Mutational analysis of a minibinder against a DUF1997 domain-containing protein

The site on this target, a DUF1997 domain-containing protein from green plants (Viridiplantae), poses a problem of mixed chemistry. Its strands and helices present a broad array of aliphatic and aromatic side chains, together with an aspartate and several arginines. A binder must cover the nonpolar surface without crowding it, while giving the charged groups compatible neighbors. All effects on binding described here, like the structures behind them, are predicted by computation and have not been measured in a laboratory.

Target sequence: MKATKSLSHPVAEREKPLAEYMALPASQYSVLDAQKIERIDDDTFRCYVGGLHFFNFVVEPVLTVSVVVGERGPTVRLLSTQLEGSKAALAANDRFDATMTNVVRWGVSADGQATELHSDTSIEVAIDVPRLFSMIPVTAIEKSGSAVMQRVLNSMVPRFLKQLEADYVLWASGDSSRKPVGTGQL

Starting binder sequence: MFFLYALAYLIIAIVSIIDDLEKLAKKYGGKPTKDDEKEIRADLKEFIKKAYKYFEEIERQLDELEKRNQ

Backbone model:
């Protein structure tokens, strides 16, 4: 199952340049938004998202991500997942493999009038379909999963870019209450 | 920011889809027949409908997170 989304979001330059914000070290980015974060190495973070409610379920996801800051911004990759919080969550970890890449860049709009943030996000999930479904078309299952993933991505990417802009505004204003995710152990 | 939260919710929804597939397989004892075909198609339609409900729950949770960050 695959989904992709590309989106540009205009951002007004503030007191400090967007280019400077987008060149910050990985530990300074608010893309690492979790309850607890452990730094594994310079570019790799184990993120404990915390107890999440989904209908009547509570799951404790642990996401291992890399953040590599390039010339025009960070690349975020999902390296591994571990679902915790119940026996059912633990058992699920063997039945799927999820990968994600989010390439985040700043630039100038095509008309030259504005700076913008751009995201190219790609998610791929491989699942083990039980052989008990030999009479059920696998393509119908994959189509449904891909459609849900695409709808989530279509919602998630605009919200992410908007929140990234909001963090830039705070950083540019010198807001001391801004708490970027630190490096090292918390 | 909620990027990792949104990604985590997507993964939880995928796990829920996998669990629903296993329940569906269990219903037919792993050996569906041609006589079961009409019921299987109805069950697949309901499975797809439920998958879209998982998206709606994700949207609800992301909206809640945005409100807490204001």
């Amino acid at each position: 199952m695959k989904a992709t989304k590309s989106l540009s979001h205009p951002v007004a330059e503030r007191e400090k340049p967007l280019a400077e914000y987008m060149a910050l070290p990985a530990s300074q980015y608010s893309v690492l938004d979790a309850q607890k974060i452990e730094r594994i190495d310079d570019d790799t973070f184990r993120c404990y998202v915390g107890g999440l409610h989904f209908f009547n379920f509570v799951v404790e996801p642990v996401l291992t991500v890399s953040v590599v800051v390039g010339e025009r911004g960070p690349t975020v990759r999902l390296l591994s997942t571990q679902l915790e919080g119940s026996k059912a969550a633990l058992a699920a970890n063997d039945r799927f493999d999820a990968t994600m890449t989010n390439v985040v860049r700043w630039g100038v709009s095509a008309d030259g009038q504005a700076t913008e943030l751009h995201s190219d996000t790609s998610i791929e999930v491989a699942i083990d379909v039980p052989r008990l479904f030999s009479m059920i078309p696998v393509t119908a299952i994959e189509k449904s999963g891909s459609a849900v993933m695409q709808r989530v991505l279509n919602s998630m990417v605009p919200r992410f870019l908007k929140q990234l802009e909001a963090d830039y505004v705070l950083w540019a204003s010198g807001d001391s209450s801004r708490k970027p995710v630190g490096t090292g152990q918390l | 920011m909620f990027f990792l939260y949104a990604l985590a919710y997507l993964i939880i929804a995928i796990v829920s889809i996998i669990d629903d597939l296993e329940k569906l397989a269990k219903k037919y004892g792993g050996k569906p027949t041609k006589d079961d075909e009409k019921e299987i198609r109805a069950d697949l339609k309901e499975f797809i409908k439920k998958a879209y409900k998982y998206f709606e729950e994700i949207e609800r949770q992301l909206d809640e997170l945005e409100k807490r960050n204001q």

The binder has 70 residues and two helices. The first helix lies along the nonpolar surface, and the second reaches target Phe54, Phe55, Arg151 and Arg159. Each step introduces a mutation into the baseline, the best design so far, and is judged against it. Mutation names always refer to the binder.

Step 1. Following p.Glu59Asp, predicted binding to the target is essentially unaltered. In the second helix, binder Glu59 forms a hydrogen bond with target Ser155 and a salt bridge with target Arg159. Aspartate preserves both, which suggests that a carboxylate can serve these partners even when one methylene shorter. The starting design remains the baseline.

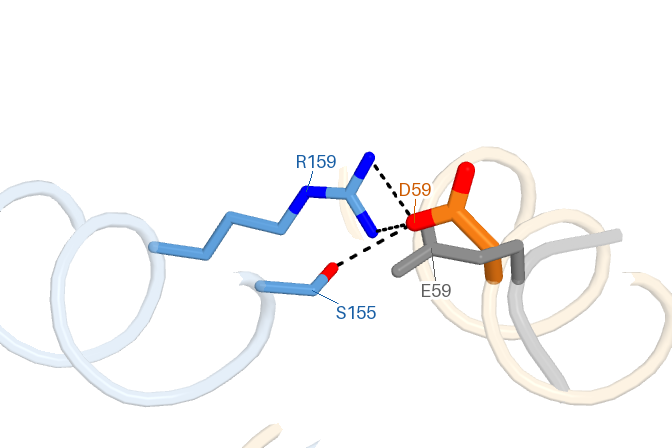
Close-up of p.Glu59Asp with target Ser155 and Arg159, showing the old side chain in gray, the new one in orange and target residues in blue. Dashes in these pictures mark polar contacts in a single prediction; the text goes by what most predictions agree on, which may be fewer bonds.

Step 2. Looking at p.Ala51Met, the predicted binding verdict is neutral. Ala51, in the binder's second helix, only grazes target Val148, whereas the longer methionine rests against target Ser144. Binder Ile48 also reaches Ser144, but binder Ile14 loses target Met149. Extra contact with a small polar residue apparently offers little net return, and alanine is retained.

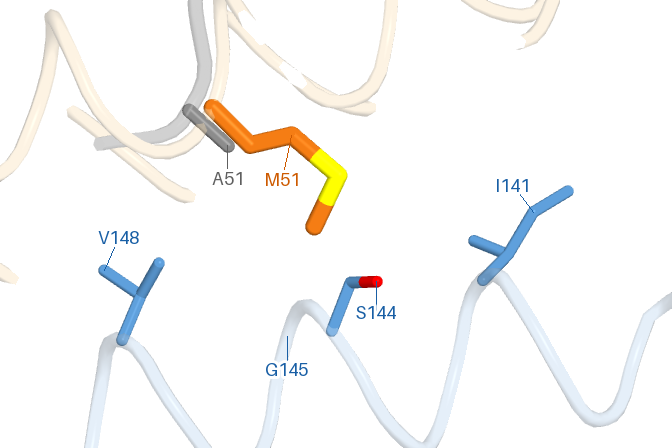
Position of p.Ala51Met relative to target Ile141, Ser144, Gly145 and Val148.

Step 3. With p.Phe55Ile, the modelled interface is likely better than that of the baseline. Phe55 of the binder's second helix lies against target Arg151 and Val152; isoleucine keeps Arg151 and exchanges Val152 for Val148. The change extends to the binder's N-terminal end, where Phe2 gains target Phe160 and Phe3 gains target Val31, although binder Tyr9 loses a hydrogen bond to the backbone of target His53. A side chain less bulky than the rigid ring may let the binder settle more comfortably against this target helix. The mutation is carried forward in the new baseline.

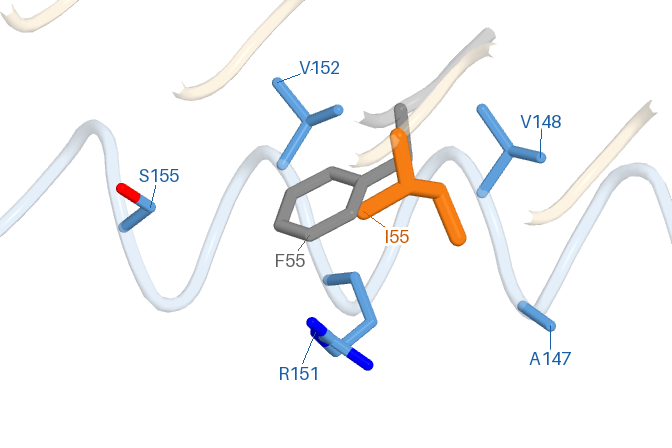
Site of p.Phe55Ile, drawn with target Ala147, Val148, Arg151, Val152 and Ser155.

Step 4. Following p.Ala8Ser, computed binding stays about the same. The methyl group of Ala8, in the binder's first helix, sits against target Val49 and Pro61, and serine retains only Pro61. Its hydroxyl gains no hydrogen bond in these nonpolar surroundings, but the residue is probably small enough to be tolerated. The mutation is not adopted.

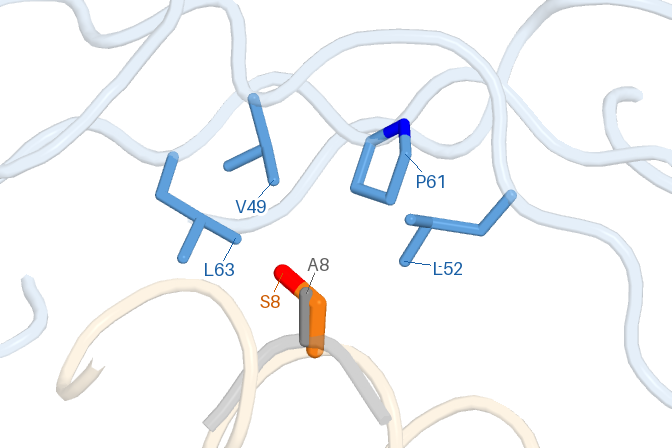
View of p.Ala8Ser among target Val49, Leu52, Pro61 and Leu63.

Step 5. For p.Ala13Gly, the computed verdict is neutral. Removing the methyl group from this first-helix position all but ends its contact with target Phe54. Elsewhere, binder Tyr9 recovers its hydrogen bond to the backbone of target His53, while binder Ile12 loses target Phe57. Either the methyl contributes little or these adjustments offset its loss. The baseline keeps alanine.

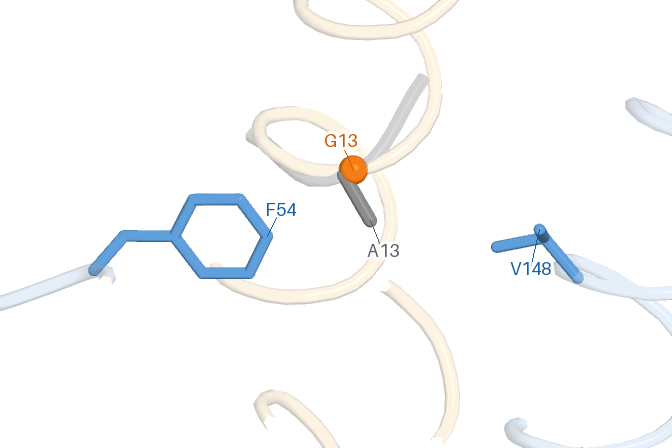
Close-up of p.Ala13Gly with target Phe54 and Val148.

Step 6. The predicted interface for p.Leu21His is likely better than that of the baseline. Leu21 lies late in the binder's first helix, against target Ile141, and histidine has the same partner. Binder Phe47 now also meets Ile141, while binder Tyr5 loses target Ala34 and binder Leu62 loses target Ser155. The flat imidazole may leave room for closer packing around Ile141, but it makes no new hydrogen bond to the target, and the contacts only partly explain the gain. The baseline becomes p.Leu21His/p.Phe55Ile.

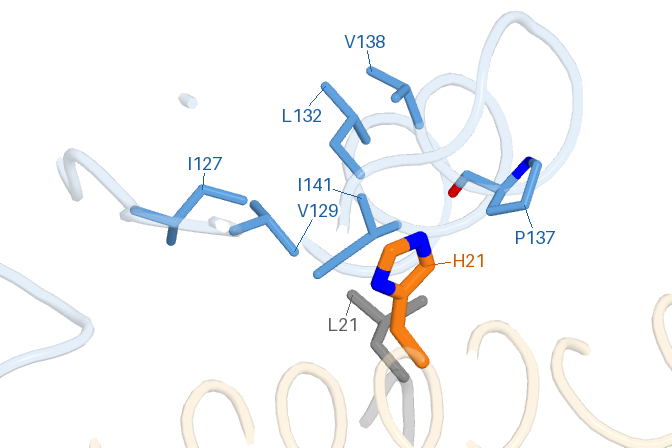
Surroundings of p.Leu21His, including target Ile127, Val129, Leu132, Pro137, Val138 and Ile141.

Step 7. Following p.Phe2Gly, expected binding is largely unchanged. In the binder's N-terminal loop, Phe2 contacts target Met156, Arg159, Phe160 and Gln163 and makes a backbone hydrogen bond with target Asp33. Glycine merely brushes Asp33 and Gln163, and binder Tyr5 takes up a backbone hydrogen bond with Asp33. Despite its extensive contacts, the ring seems dispensable, perhaps because a chain end can readily rearrange. The baseline is unchanged.

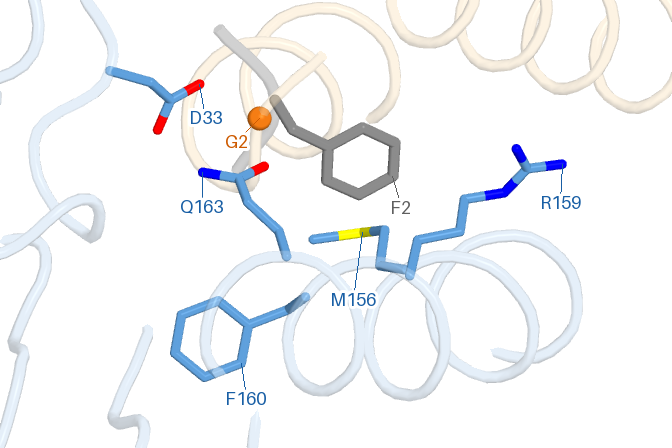
Site of p.Phe2Gly beside target Asp33, Met156, Arg159, Phe160 and Gln163.

Step 8. Looking at p.Leu10Phe, the modelled binding verdict is unfavorable. Leu10 projects from the binder's first helix onto target Met149 and Val152. Phenylalanine keeps both and adds target Ile123, but binder Phe3 loses target Asn102 and Met156, and binder Met1 loses target Asp33. The ring may be too large for this space, gaining a local contact at the cost of the fit near the start of the helix. Leucine is retained.

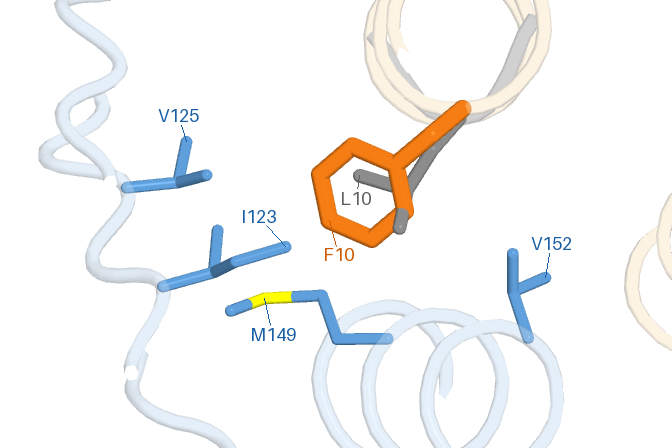
View of p.Leu10Phe with target Ile123, Val125, Met149 and Val152.

Step 9. With p.Ile11Trp, the computed interface is likely worse than that of the baseline. At the adjacent binder position, Ile11 contacts target Thr81, Phe96 and Ala98. Tryptophan keeps Thr81 and Ala98 and reaches target Leu78 and Leu83, but gives up Phe96. Binder Met1 finds new partners, while binder Phe2 loses its backbone hydrogen bond with target Asp33 and binder Leu4 loses target Leu32. The bulky indole probably disturbs how the helix is seated, and the mutation is discarded.

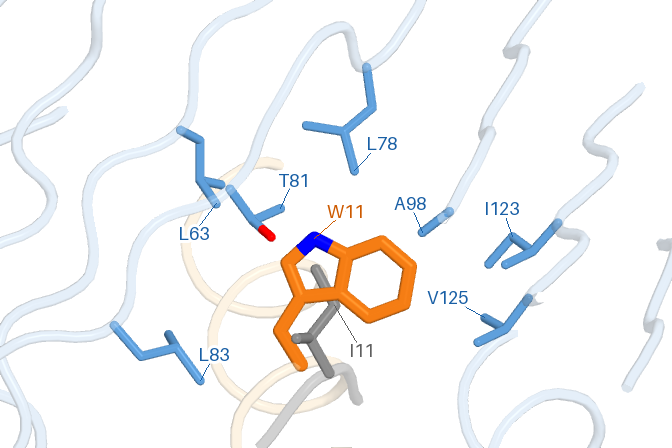
Close-up of p.Ile11Trp among target Leu63, Leu78, Thr81, Leu83, Ala98, Ile123 and Val125.

Step 10. Following p.Ser16Leu, predicted binding to the target is reduced. Ser16, in the binder's first helix, makes only marginal contact with target Phe54 and Phe57, whereas leucine packs against both rings. Binder Met1 and Phe2 also gain backbone hydrogen bonds with target Gln163, although Phe2 loses target Met156. Leucine is ordinarily a good partner for aromatic residues, and these contacts do not account for the decline. Serine stays in the baseline.

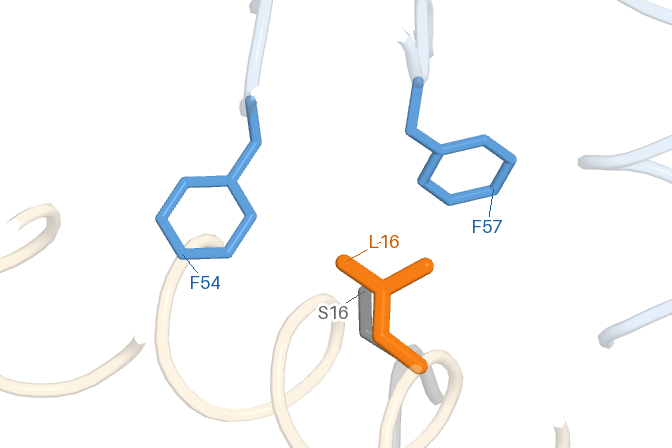
Position of p.Ser16Leu relative to target Phe54 and Phe57.

Step 11. For p.Ile55Gln, the predicted verdict is neutral. Glutamine contacts target Val148 and Arg151, just as binder Ile55 does. Binder Glu59 gains a hydrogen bond with target Ser155 and a salt bridge with target Arg159, while some nonpolar contacts elsewhere lapse. Since a polar residue serves about as well as isoleucine, the gain in step 3 plausibly owes more to removing the ring than to any special property of isoleucine. The baseline keeps Ile55.

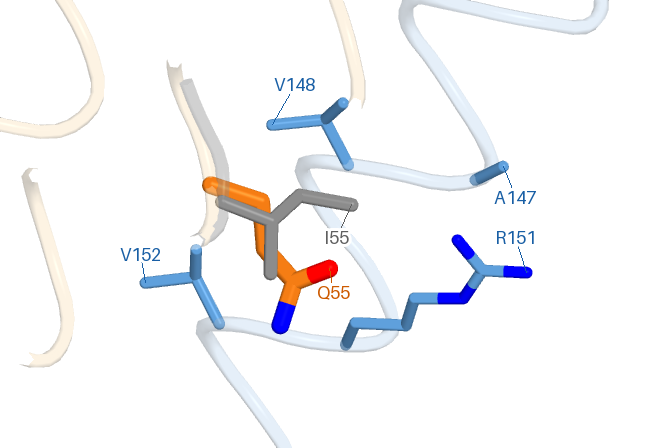
Site of p.Ile55Gln, drawn with target Ala147, Val148, Arg151 and Val152.

Step 12. The modelled interface for p.Ala25Asp is likely on a par with that of the baseline. Ala25, near the end of the binder's first helix, scarcely reaches target Phe133. Aspartate remains at the fringe of Phe133 and approaches target Arg131 without forming a salt bridge. The position is probably too peripheral for the added charge to matter, and the mutation is not kept.

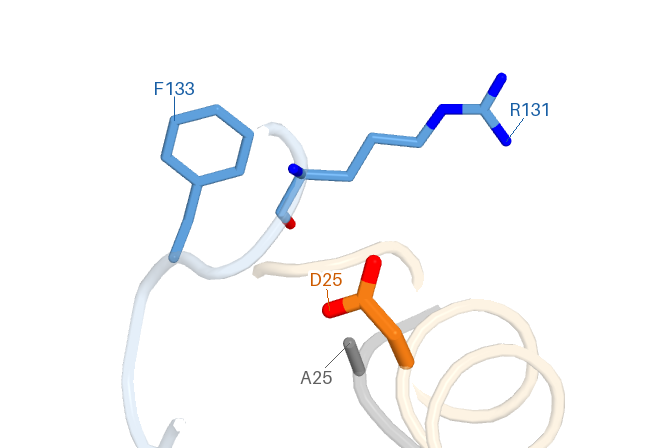
View of p.Ala25Asp with target Arg131 and Phe133.

Step 13. Following p.Glu57Ile, computed binding is essentially unaltered. Glu57, in the binder's second helix, lies against target Phe54 and Phe55, as does the isoleucine that replaces it. Binder Ile12 loses target Phe57, and binder Val15 loses target Ala92. The methylene groups of glutamate may already supply what these rings need, leaving little to gain from a fully nonpolar residue. Glutamate is retained.

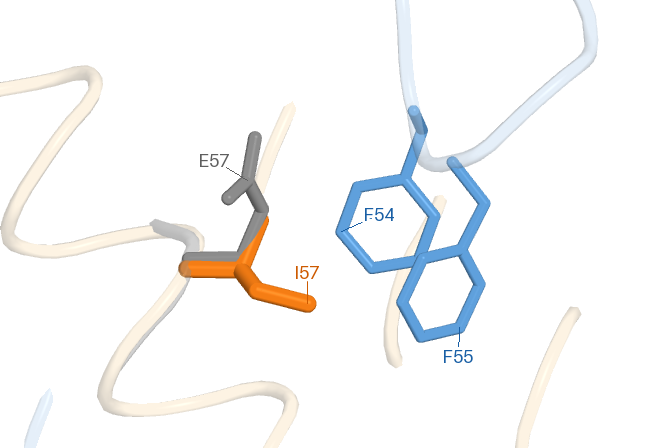
Close-up of p.Glu57Ile against target Phe54 and Phe55.

Step 14. Looking at p.Phe2Leu, the expected binding verdict is neutral. Leucine keeps the phenylalanine's contact with target Arg159 but gives up target Met156 and Phe160, and the backbone hydrogen bond moves from target Asp33 to target Gln163. Binder Met1 now packs against target Phe160, Gln163 and Leu164. Together with step 7, this suggests that the binder's N-terminal loop has several comparable arrangements. The baseline keeps Phe2.

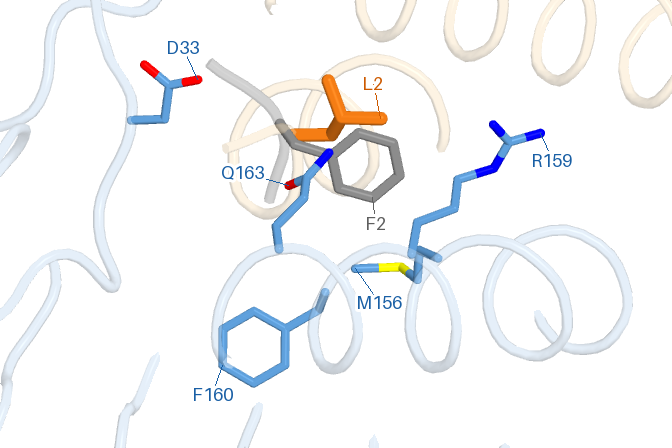
Surroundings of p.Phe2Leu, including target Asp33, Met156, Arg159, Phe160 and Gln163.

Step 15. With p.Leu10Val, the predicted interface is likely equal to that of the baseline. Valine preserves both partners of binder Leu10, target Met149 and Val152. Binder Leu7 gains target Ile123, while binder Asp19 loses its salt bridge with target Arg95. Read alongside step 8, the result suggests that this position accommodates a smaller aliphatic residue more readily than a larger aromatic one. Leucine remains.

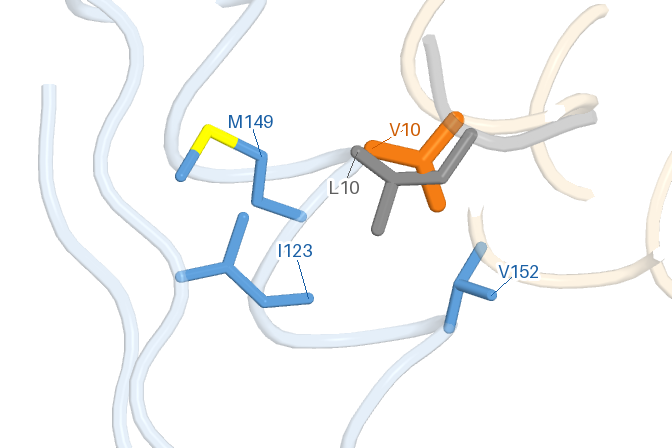
Position of p.Leu10Val relative to target Ile123, Met149 and Val152.

Step 16. Following p.Leu62Lys, predicted binding to the target is sharply reduced. Leu62, in the binder's second helix, rests against target Arg159. Lysine instead forms a salt bridge with target Asp33, and the binder shifts on the target. Binder Glu37 and Arg41 reach target Pro137, but in the first helix, Phe3 loses target Phe160, Leu7 loses target Leu78, and Tyr5 loses its hydrogen bond to the backbone of target Val49. Repulsion from Arg159 and attraction to Asp33 may together favor a pose in which the new ion pair cannot repay the lost packing. The mutation is discarded.

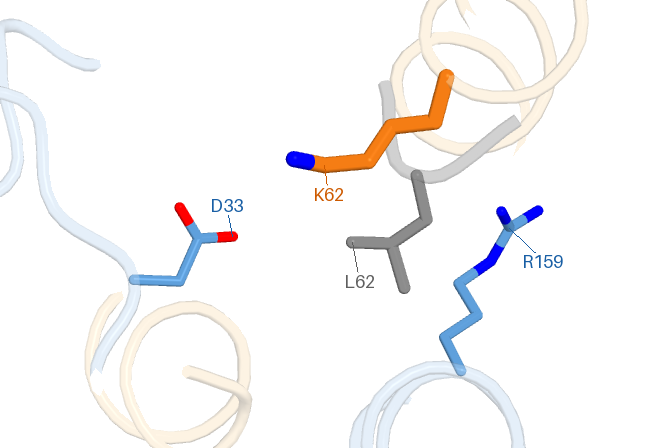
Close-up of p.Leu62Lys with target Asp33 and Arg159, the old binder being superimposed on the new pose.

Step 17. For p.Lys53Gln, the computed verdict is neutral. Lysine and glutamine at this position in the binder's second helix both pass close to target Phe55 with hardly any contact, and no contacts change elsewhere. The positive charge appears to contribute little to the interface, and the baseline stands.

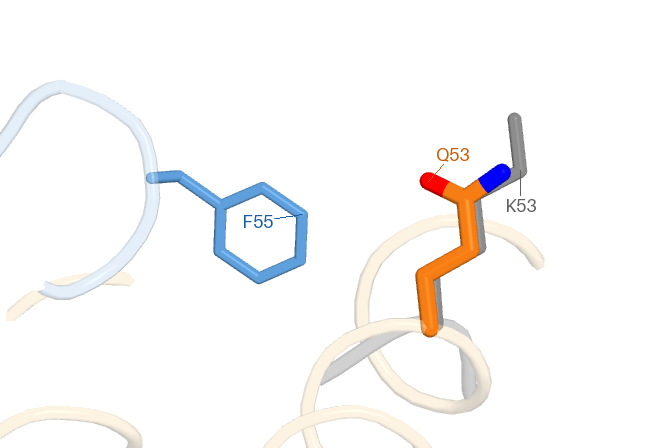
View of p.Lys53Gln beside target Phe55.

The best design overall is p.Leu21His/p.Phe55Ile, which combines the mutations from steps 3 and 6. It is predicted to bind better than the starting design, and its interface is modelled with confidence.

Final binder sequence: MFFLYALAYLIIAIVSIIDDHEKLAKKYGGKPTKDDEKEIRADLKEFIKKAYKYIEEIERQLDELEKRNQ

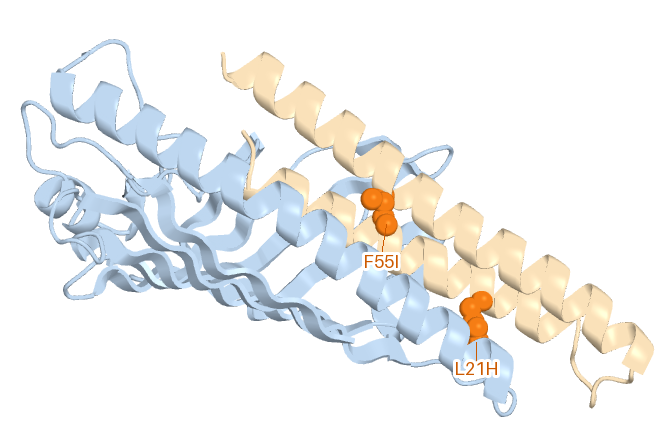
The whole final complex, with the target in pale blue, the binder in pale orange and the side chains that differ from the start as orange spheres.

For this target, the predictions favor a closely fitted nonpolar first helix. Binder Phe3, Leu4, Tyr5, Leu7, Ile12 and Val15 carry much of the modelled interface, although none is varied here. Moderate aliphatic residues suit its center: leucine or valine at binder position 10, against target Met149 and Val152, and isoleucine at 11, against target Thr81, Phe96 and Ala98. Serine is preferred to leucine at binder position 16, and histidine to leucine at 21, beside target Ile141.

On the binder's second helix, the predictions favor a medium-sized, nonaromatic residue at 55, facing target Val148 and Arg151, and leucine at 62, against target Arg159. Acidic residues complement the target's arginines in the final model, with binder Asp19 and Glu22 pairing with Arg95, Glu59 with Arg151, and Asp63 and Glu66 with Arg159. Binder positions 2, 8, 13, 25, 51, 53, 57 and 59 tolerate the substitutions tested without evident benefit. The changes to avoid, on these predictions, are large rings at 10, 11 and 55, leucine at 16 and, above all, lysine at 62, even where they add contacts of their own.